Client: A glutamate lies beside a tyrosine and a leucine on one strand of our target, a DUF736 domain-containing protein. What suits that surface?

Target: MATIGTFTQTDTGFSGDITTLTINAEKVSIVMVDDGTHENAPTHRVYLGKAEIGAGWAKVSTEKREYLSVKIDDPSLPAPLYARLFADEGGRTHSLIWSRTEDRSSNRSAGARPGRRRQG

Starting nanobody: QLQLQESGPGLVKPSETLSLTCTVSGGSVRSRSSYWGWIRQPPGKGLEWIGHIYVSGLTFYNPSLENRVTISVDTSKNQFSLKLSSVTAADTAVYYCARGRFWLYPPHLFEYRGQGTLVTVSS

Computed backbone of the complex, before any changes:
Amino acid sequence: MATIGTFTQTDTGFSGDITTLTINAEKVSIVMVDDGTHENAPTHRVYLGKAEIGAGWAKVSTEKREYLSVKIDDPSLPAPLYARLFADEGGRTHSLIWSRTEDRSSNRSAGARPGRRRQG
Amino acid sequence: QLQLQESGPGLVKPSETLSLTCTVSGGSVRSRSSYWGWIRQPPGKGLEWIGHIYVSGLTFYNPSLENRVTISVDTSKNQFSLKLSSVTAADTAVYYCARGRFWLYPPHLFEYRGQGTLVTVSS
């Protein structure tokens, strides 16, 4: 589990940076999109400049905590990057939290192990 | 343009249930990026948050009112509603329906509200 970005709220969503060993993206914007009614439609789009690099889904946990489920997926990445955006204490900043999670498949054979699934 | 319009009786007798409906136009109560809520302003006092609801049905209520309040969404009519039971004169206020965008911190900020409707609790 790691903080890979810090974001602040803007008029249209959030702006911040994403930093990992191989990613150093500055001025990443997370922009609220129109009010979709489709289940699983994203509520936000993620941009670096004009490039759309991902999407976000507004979620509320069973503990009544709001978060944004974020998927970054770009041709330069070997696999999609999944993370969650949470408000920090005090609410001034938001932290993008990555955790290594196993992909879950509902089609796995009997005896499949439950894992925490990140849904992008 | 999003518009929120309150409707319901302006006079309610003590001990009865206050019932208001908010009609949403120019937007959808099904919005997964929004939550829908109620606030009120008693005469000569500040705004008081009553509660809000997400389209999923998950609700958040002011602890001082939670035993008497129900907020619900009717997606077929693009409306959401407030029921406040067992009213007294202290519940006399201007009631506003409102929309917040996902992820306000603190989580009860609203960026849009209706024009408001006065509800008087009186015999």

Consultant: That glutamate is target E66, numbering each chain sequentially rather than by antibody convention. Binder Y54 hydrogen-bonds to it, and binder F102 rests against it. Every structure and binding effect here comes from computation, not experiment.

Client: In the first round, might L58->V in CDR2 be expected to bind more poorly?

Consultant: No; it should bind better, and becomes the running best. Valine keeps leucine's contacts with target V60 and K64, while binder F60 reaches V60 and binder R32 forms a salt bridge with target E39. The shorter side chain may let its neighbours settle closer.

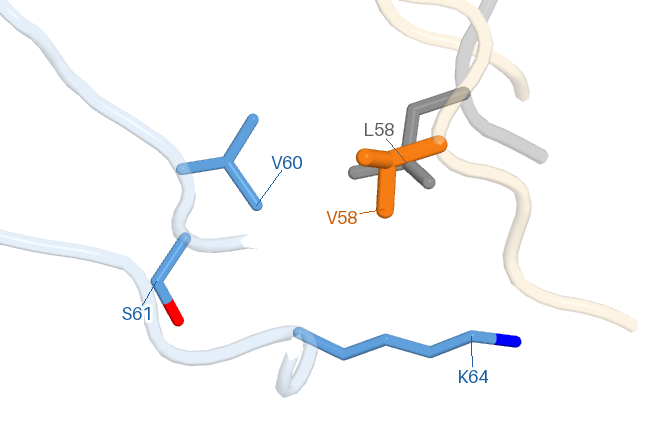
L58->V beside target V60, S61 and K64, with the old side chain gray, the new orange and target residues blue. In every panel, a dashed line is a polar contact in that particular model; the text counts only contacts that most of the models share.

Client: Would swapping the running best for R101->G, in CDR3, improve our hit?

Consultant: No, a setback is predicted. Arginine lies against target M32, whereas glycine makes no lasting contact, and binder S31 loses its hydrogen bond to target D35.

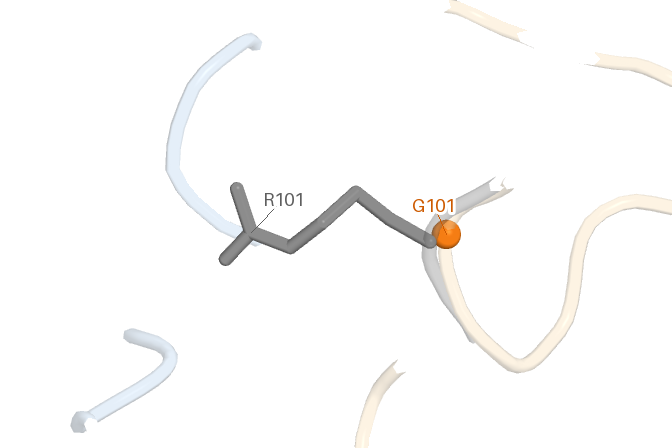
R101->G, with the old binder overlaid on the new pose.

Client: Which binds more tightly, S31->Y in CDR1 or the running best?

Consultant: Neither; they are modelled as equivalent, so serine stays. Tyrosine trades a hydrogen bond to target D35 for packing along D34, D35 and G36. The pose shifts, and new backbone hydrogen bonds may offset the lost bridge to target E39.

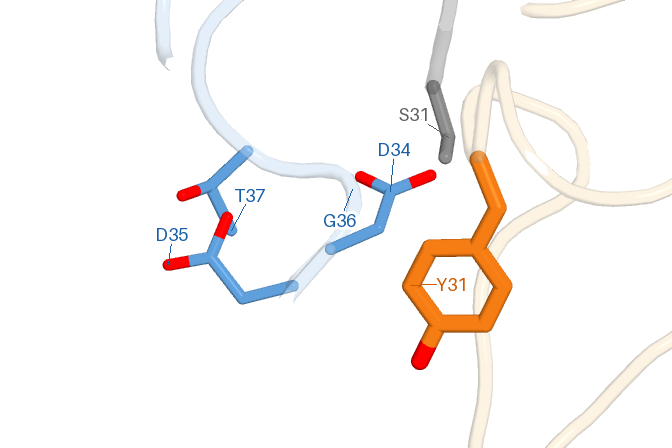
S31->Y beside target D34, D35, G36 and T37.

Client: After L104->R in CDR3, does the binder attach better?

Consultant: No, predicted binding is about as before. Leucine touches target F14, Y67, L85 and H94; arginine instead hydrogen-bonds to the target's D11 backbone. Leucine's hydrophobic contacts therefore seem replaceable.

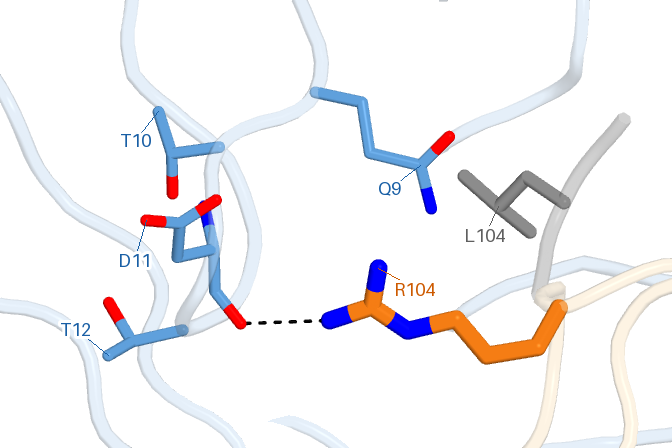
L104->R near target Q9 through T12, with the old binder overlaid on the new pose.

Client: We are deciding what to keep. Should F60->Y/L104->I bind worse?

Consultant: No, about the same is expected, so neither is kept. Tyrosine hydrogen-bonds to the target's K64 backbone but gives up phenylalanine's contacts with target V60 and E66. Isoleucine adds target F86 and A87 to leucine's partners, while the E39 bridge goes.

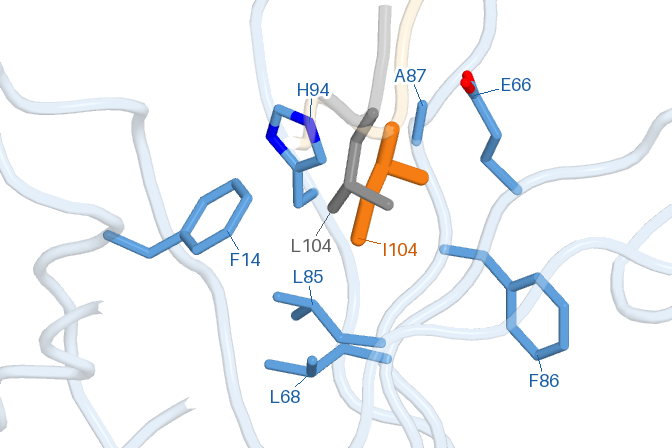
L104->I among target F14, L85, F86, A87 and H94.

Client: Might Y105->S bind more poorly?

Consultant: No; it should bind better, and is carried forward. Tyrosine leans on target A87, G90 and G91, while serine has no stable partner. Binder S33 and L104 now reach target M32, and binder W103 reaches target L68, so removing the ring may help the loops seat.

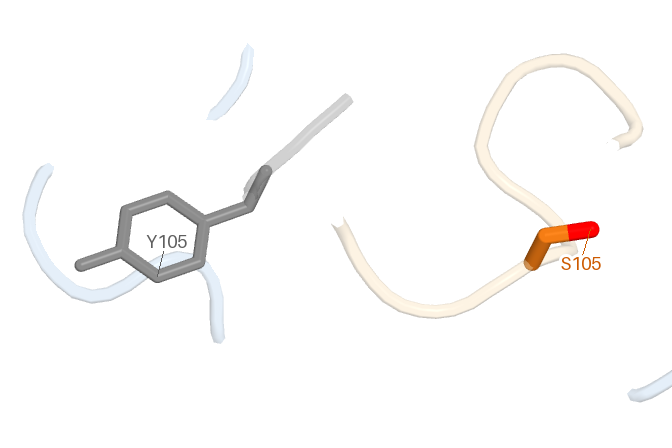
Y105->S, with the old binder overlaid on the new pose.

Client: Would switching to F102->L/L104->R improve our hit?

Consultant: No, a large setback is predicted. Binder residue 102 loses target H44 and Y67 and picks up K59 as the pose shifts. Arginine at 104 touches target M32, as leucine does.

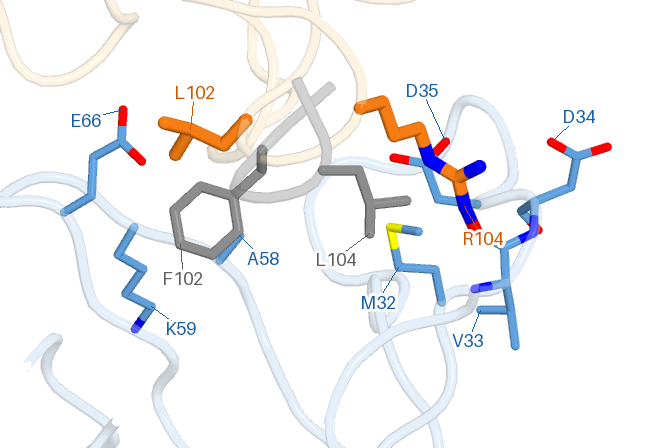
F102->L/L104->R near target M32, A58, K59 and E66.

Client: Compare F102->L alone with the running best: which binds more tightly?

Consultant: The running best, by a wide predicted margin, so this substitution suffices to explain the previous round. Target H44 and Y67 are again released, the pose moves, and binder W103 loses hydrogen bonds to target Q9 and E66. In this setting, the phenyl ring seems to brace CDR3.

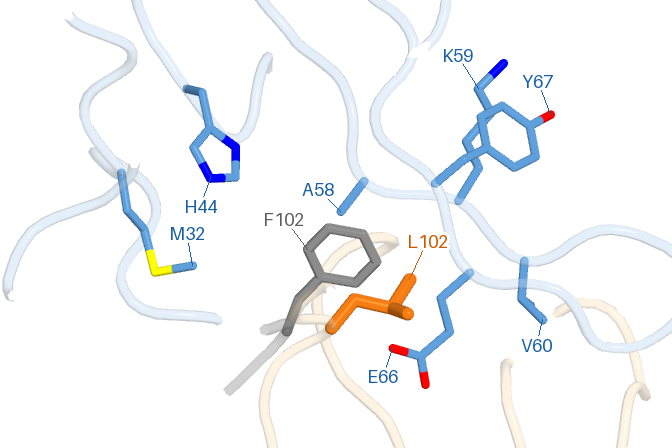
F102->L near target H44, A58, K59, E66 and Y67.

Client: After S28->H/T59->Y, does the binder attach better?

Consultant: No, it should attach about as before. Histidine rests on target T37, which serine only grazes. Binder residue 59 bonds to target K64 through its backbone, which either side chain allows.

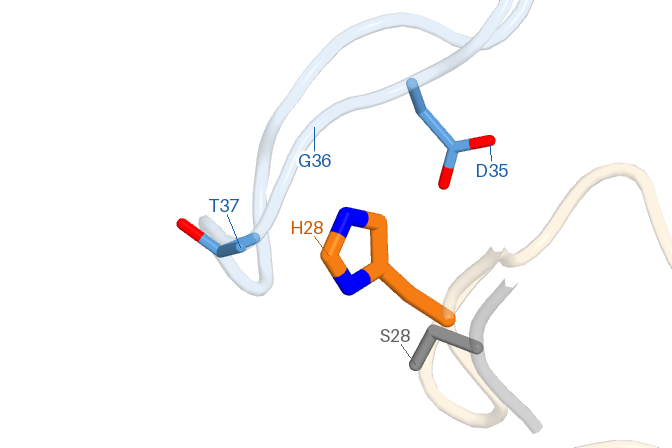
S28->H beside target D35, G36 and T37.

Client: Should W103->F bind worse than the running best?

Consultant: Yes, worse binding is expected. Phenylalanine keeps target F14, Y67, L68 and H94 but loses L85 and the backbone bond to Q9. A backbone bond to target E66 replaces tryptophan's side-chain bond. The smaller ring probably fills this hydrophobic patch less well.

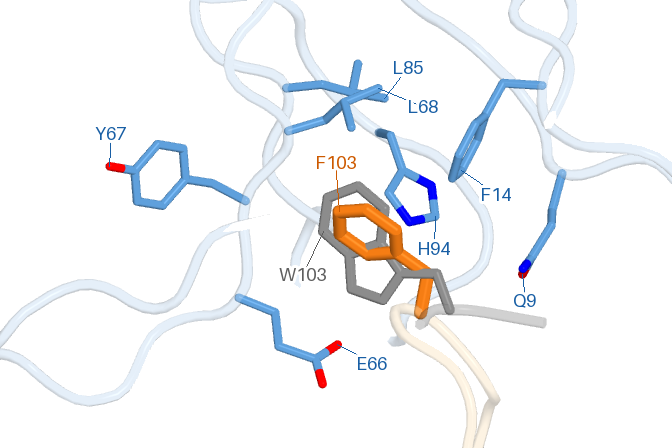
W103->F among target Q9, F14, E66, Y67, L68, L85 and H94.

Client: Might S33->I/F102->L bind more poorly?

Consultant: No; it should bind better, and both substitutions join the running best. Isoleucine keeps serine's contacts with target M32 and T43 and adds D35, whose backbone now bonds to binder S31 and R32. Leucine retains only target E66. Since F102->L alone fares so badly, isoleucine earns the credit, perhaps by anchoring CDR1 with its larger nonpolar surface.

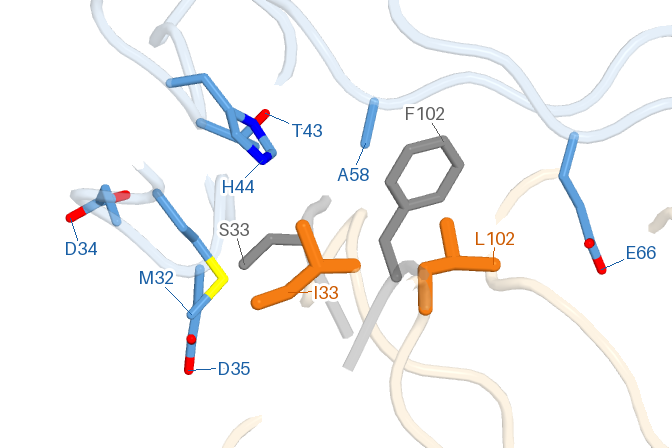
S33->I/F102->L near target M32, D35, T43 and E66.

Client: Would adopting S105->D improve our hit?

Consultant: No, it is a lateral change in the predictions. Serine brushes target Q9, T10 and D11; aspartate holds nothing consistently. Binder R32 gains a salt bridge to target E39 while binder R101 loses one to target D35, possibly an even trade.

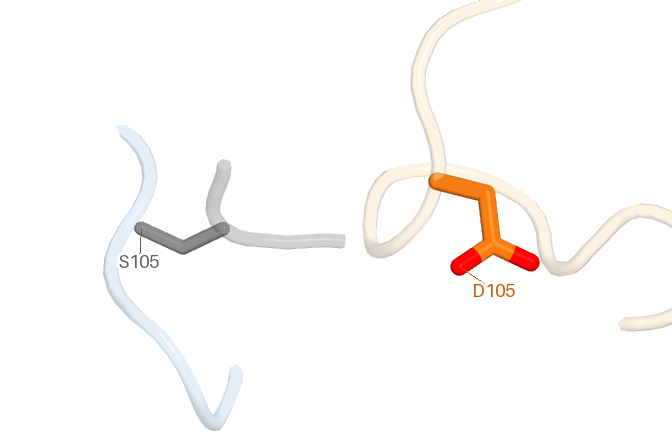
S105->D, with the old binder overlaid on the new pose.

Client: Which binds more tightly, R101->L/W103->F or the running best?

Consultant: The running best is predicted to, by far. Uncharged leucine cannot keep arginine's salt bridge with target D35, and phenylalanine loses tryptophan's contact with target H44. Either could contribute; this round cannot separate them.

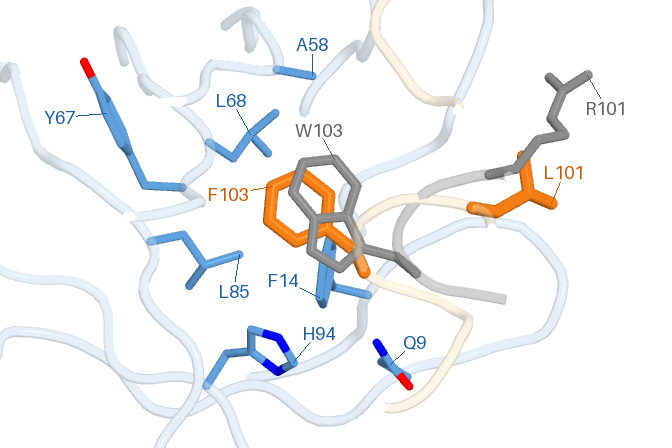
R101->L/W103->F with target Q9, F14, A58, Y67 and L68.

Client: After W103->F/L104->Y, does the binder attach better?

Consultant: No, it should attach far less well. Phenylalanine again loses target H44. Tyrosine replaces leucine's backbone bond to target Q9 with a hydrogen bond to H44 and packing on Q9, T12, G13 and M32, while binder R30 leaves target T37. The added contacts apparently cannot make up for the losses.

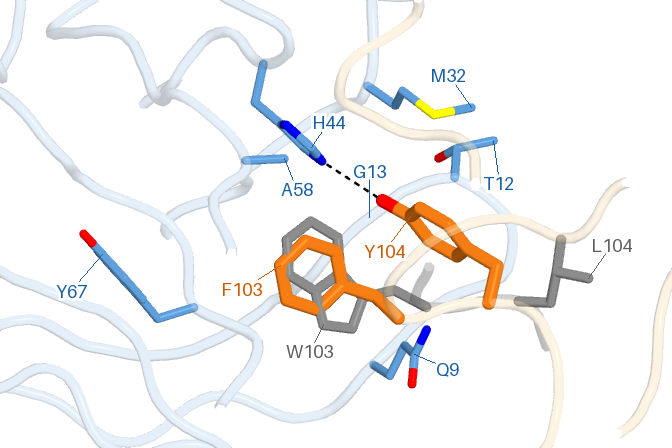
W103->F/L104->Y near target Q9, T12, G13, M32 and H44.

Client: Should F60->N/P107->Q bind worse than the running best?

Consultant: No, about the same is expected, and neither is kept. Asparagine only skims target K64, where phenylalanine packs, and binder residue 107 has no regular partner either way. That ring appears dispensable here.

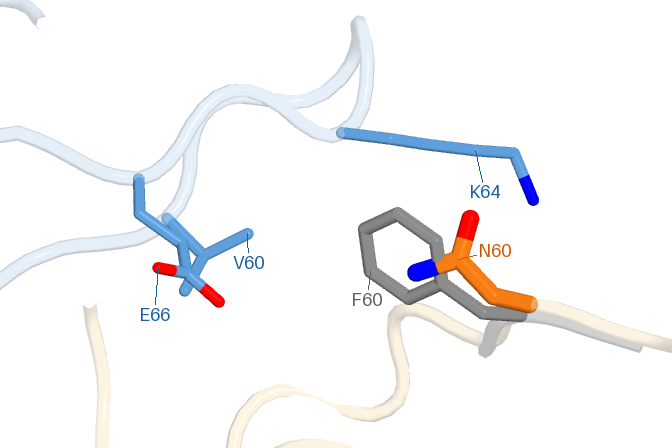
F60->N beside target V60, K64 and E66.

Client: Might Y54->H/L104->R bind more poorly?

Consultant: No; it should bind better, and both are kept. Histidine stays on target V60 but releases E66, which binder Y35 now touches and hydrogen-bonds. Arginine loses leucine's backbone bond to target Q9 and finds no lasting replacement. The smaller ring may make room for Y35, though neither substitution is isolated in this background.

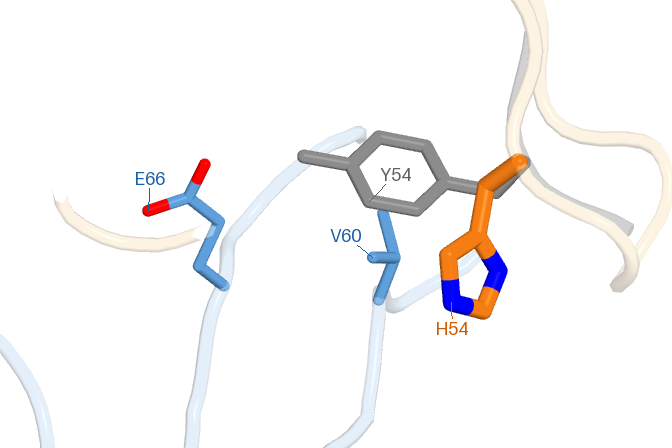
Y54->H beside target V60 and E66.

Client: Which design is best overall?

Consultant: The one carrying S33->I/Y54->H/L58->V/F102->L/L104->R/Y105->S, predicted to bind far better than the start.

Final nanobody: QLQLQESGPGLVKPSETLSLTCTVSGGSVRSRISYWGWIRQPPGKGLEWIGHIHVSGVTFYNPSLENRVTISVDTSKNQFSLKLSSVTAADTAVYYCARGRLWRSPPHLFEYRGQGTLVTVSS

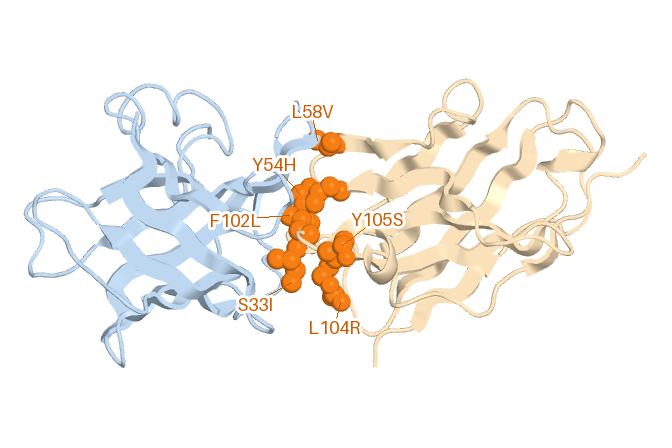
The final complex, with the target pale blue, the binder pale orange and side chains that differ from the start as orange spheres.

Client: So what does this target want from a binder?

Consultant: In CDR3, the predictions favor tryptophan at 103 against target F14, H44, A58, Y67 and L68, and arginine at 101 opposite target D35. In CDR1, they favor isoleucine at 33 over target M32 and T43, with binder Y35 supplying a hydrogen bond to target E66. In CDR2, compact valine at 58 suits target V60 and K64.

They argue against shrinking binder W103, replacing R101 with glycine or leucine, keeping a bulky tyrosine at 105, or putting leucine at 102 without isoleucine at 33. Binder positions 60 and 104 appear more tolerant, and extra contacts alone do not promise better predicted binding.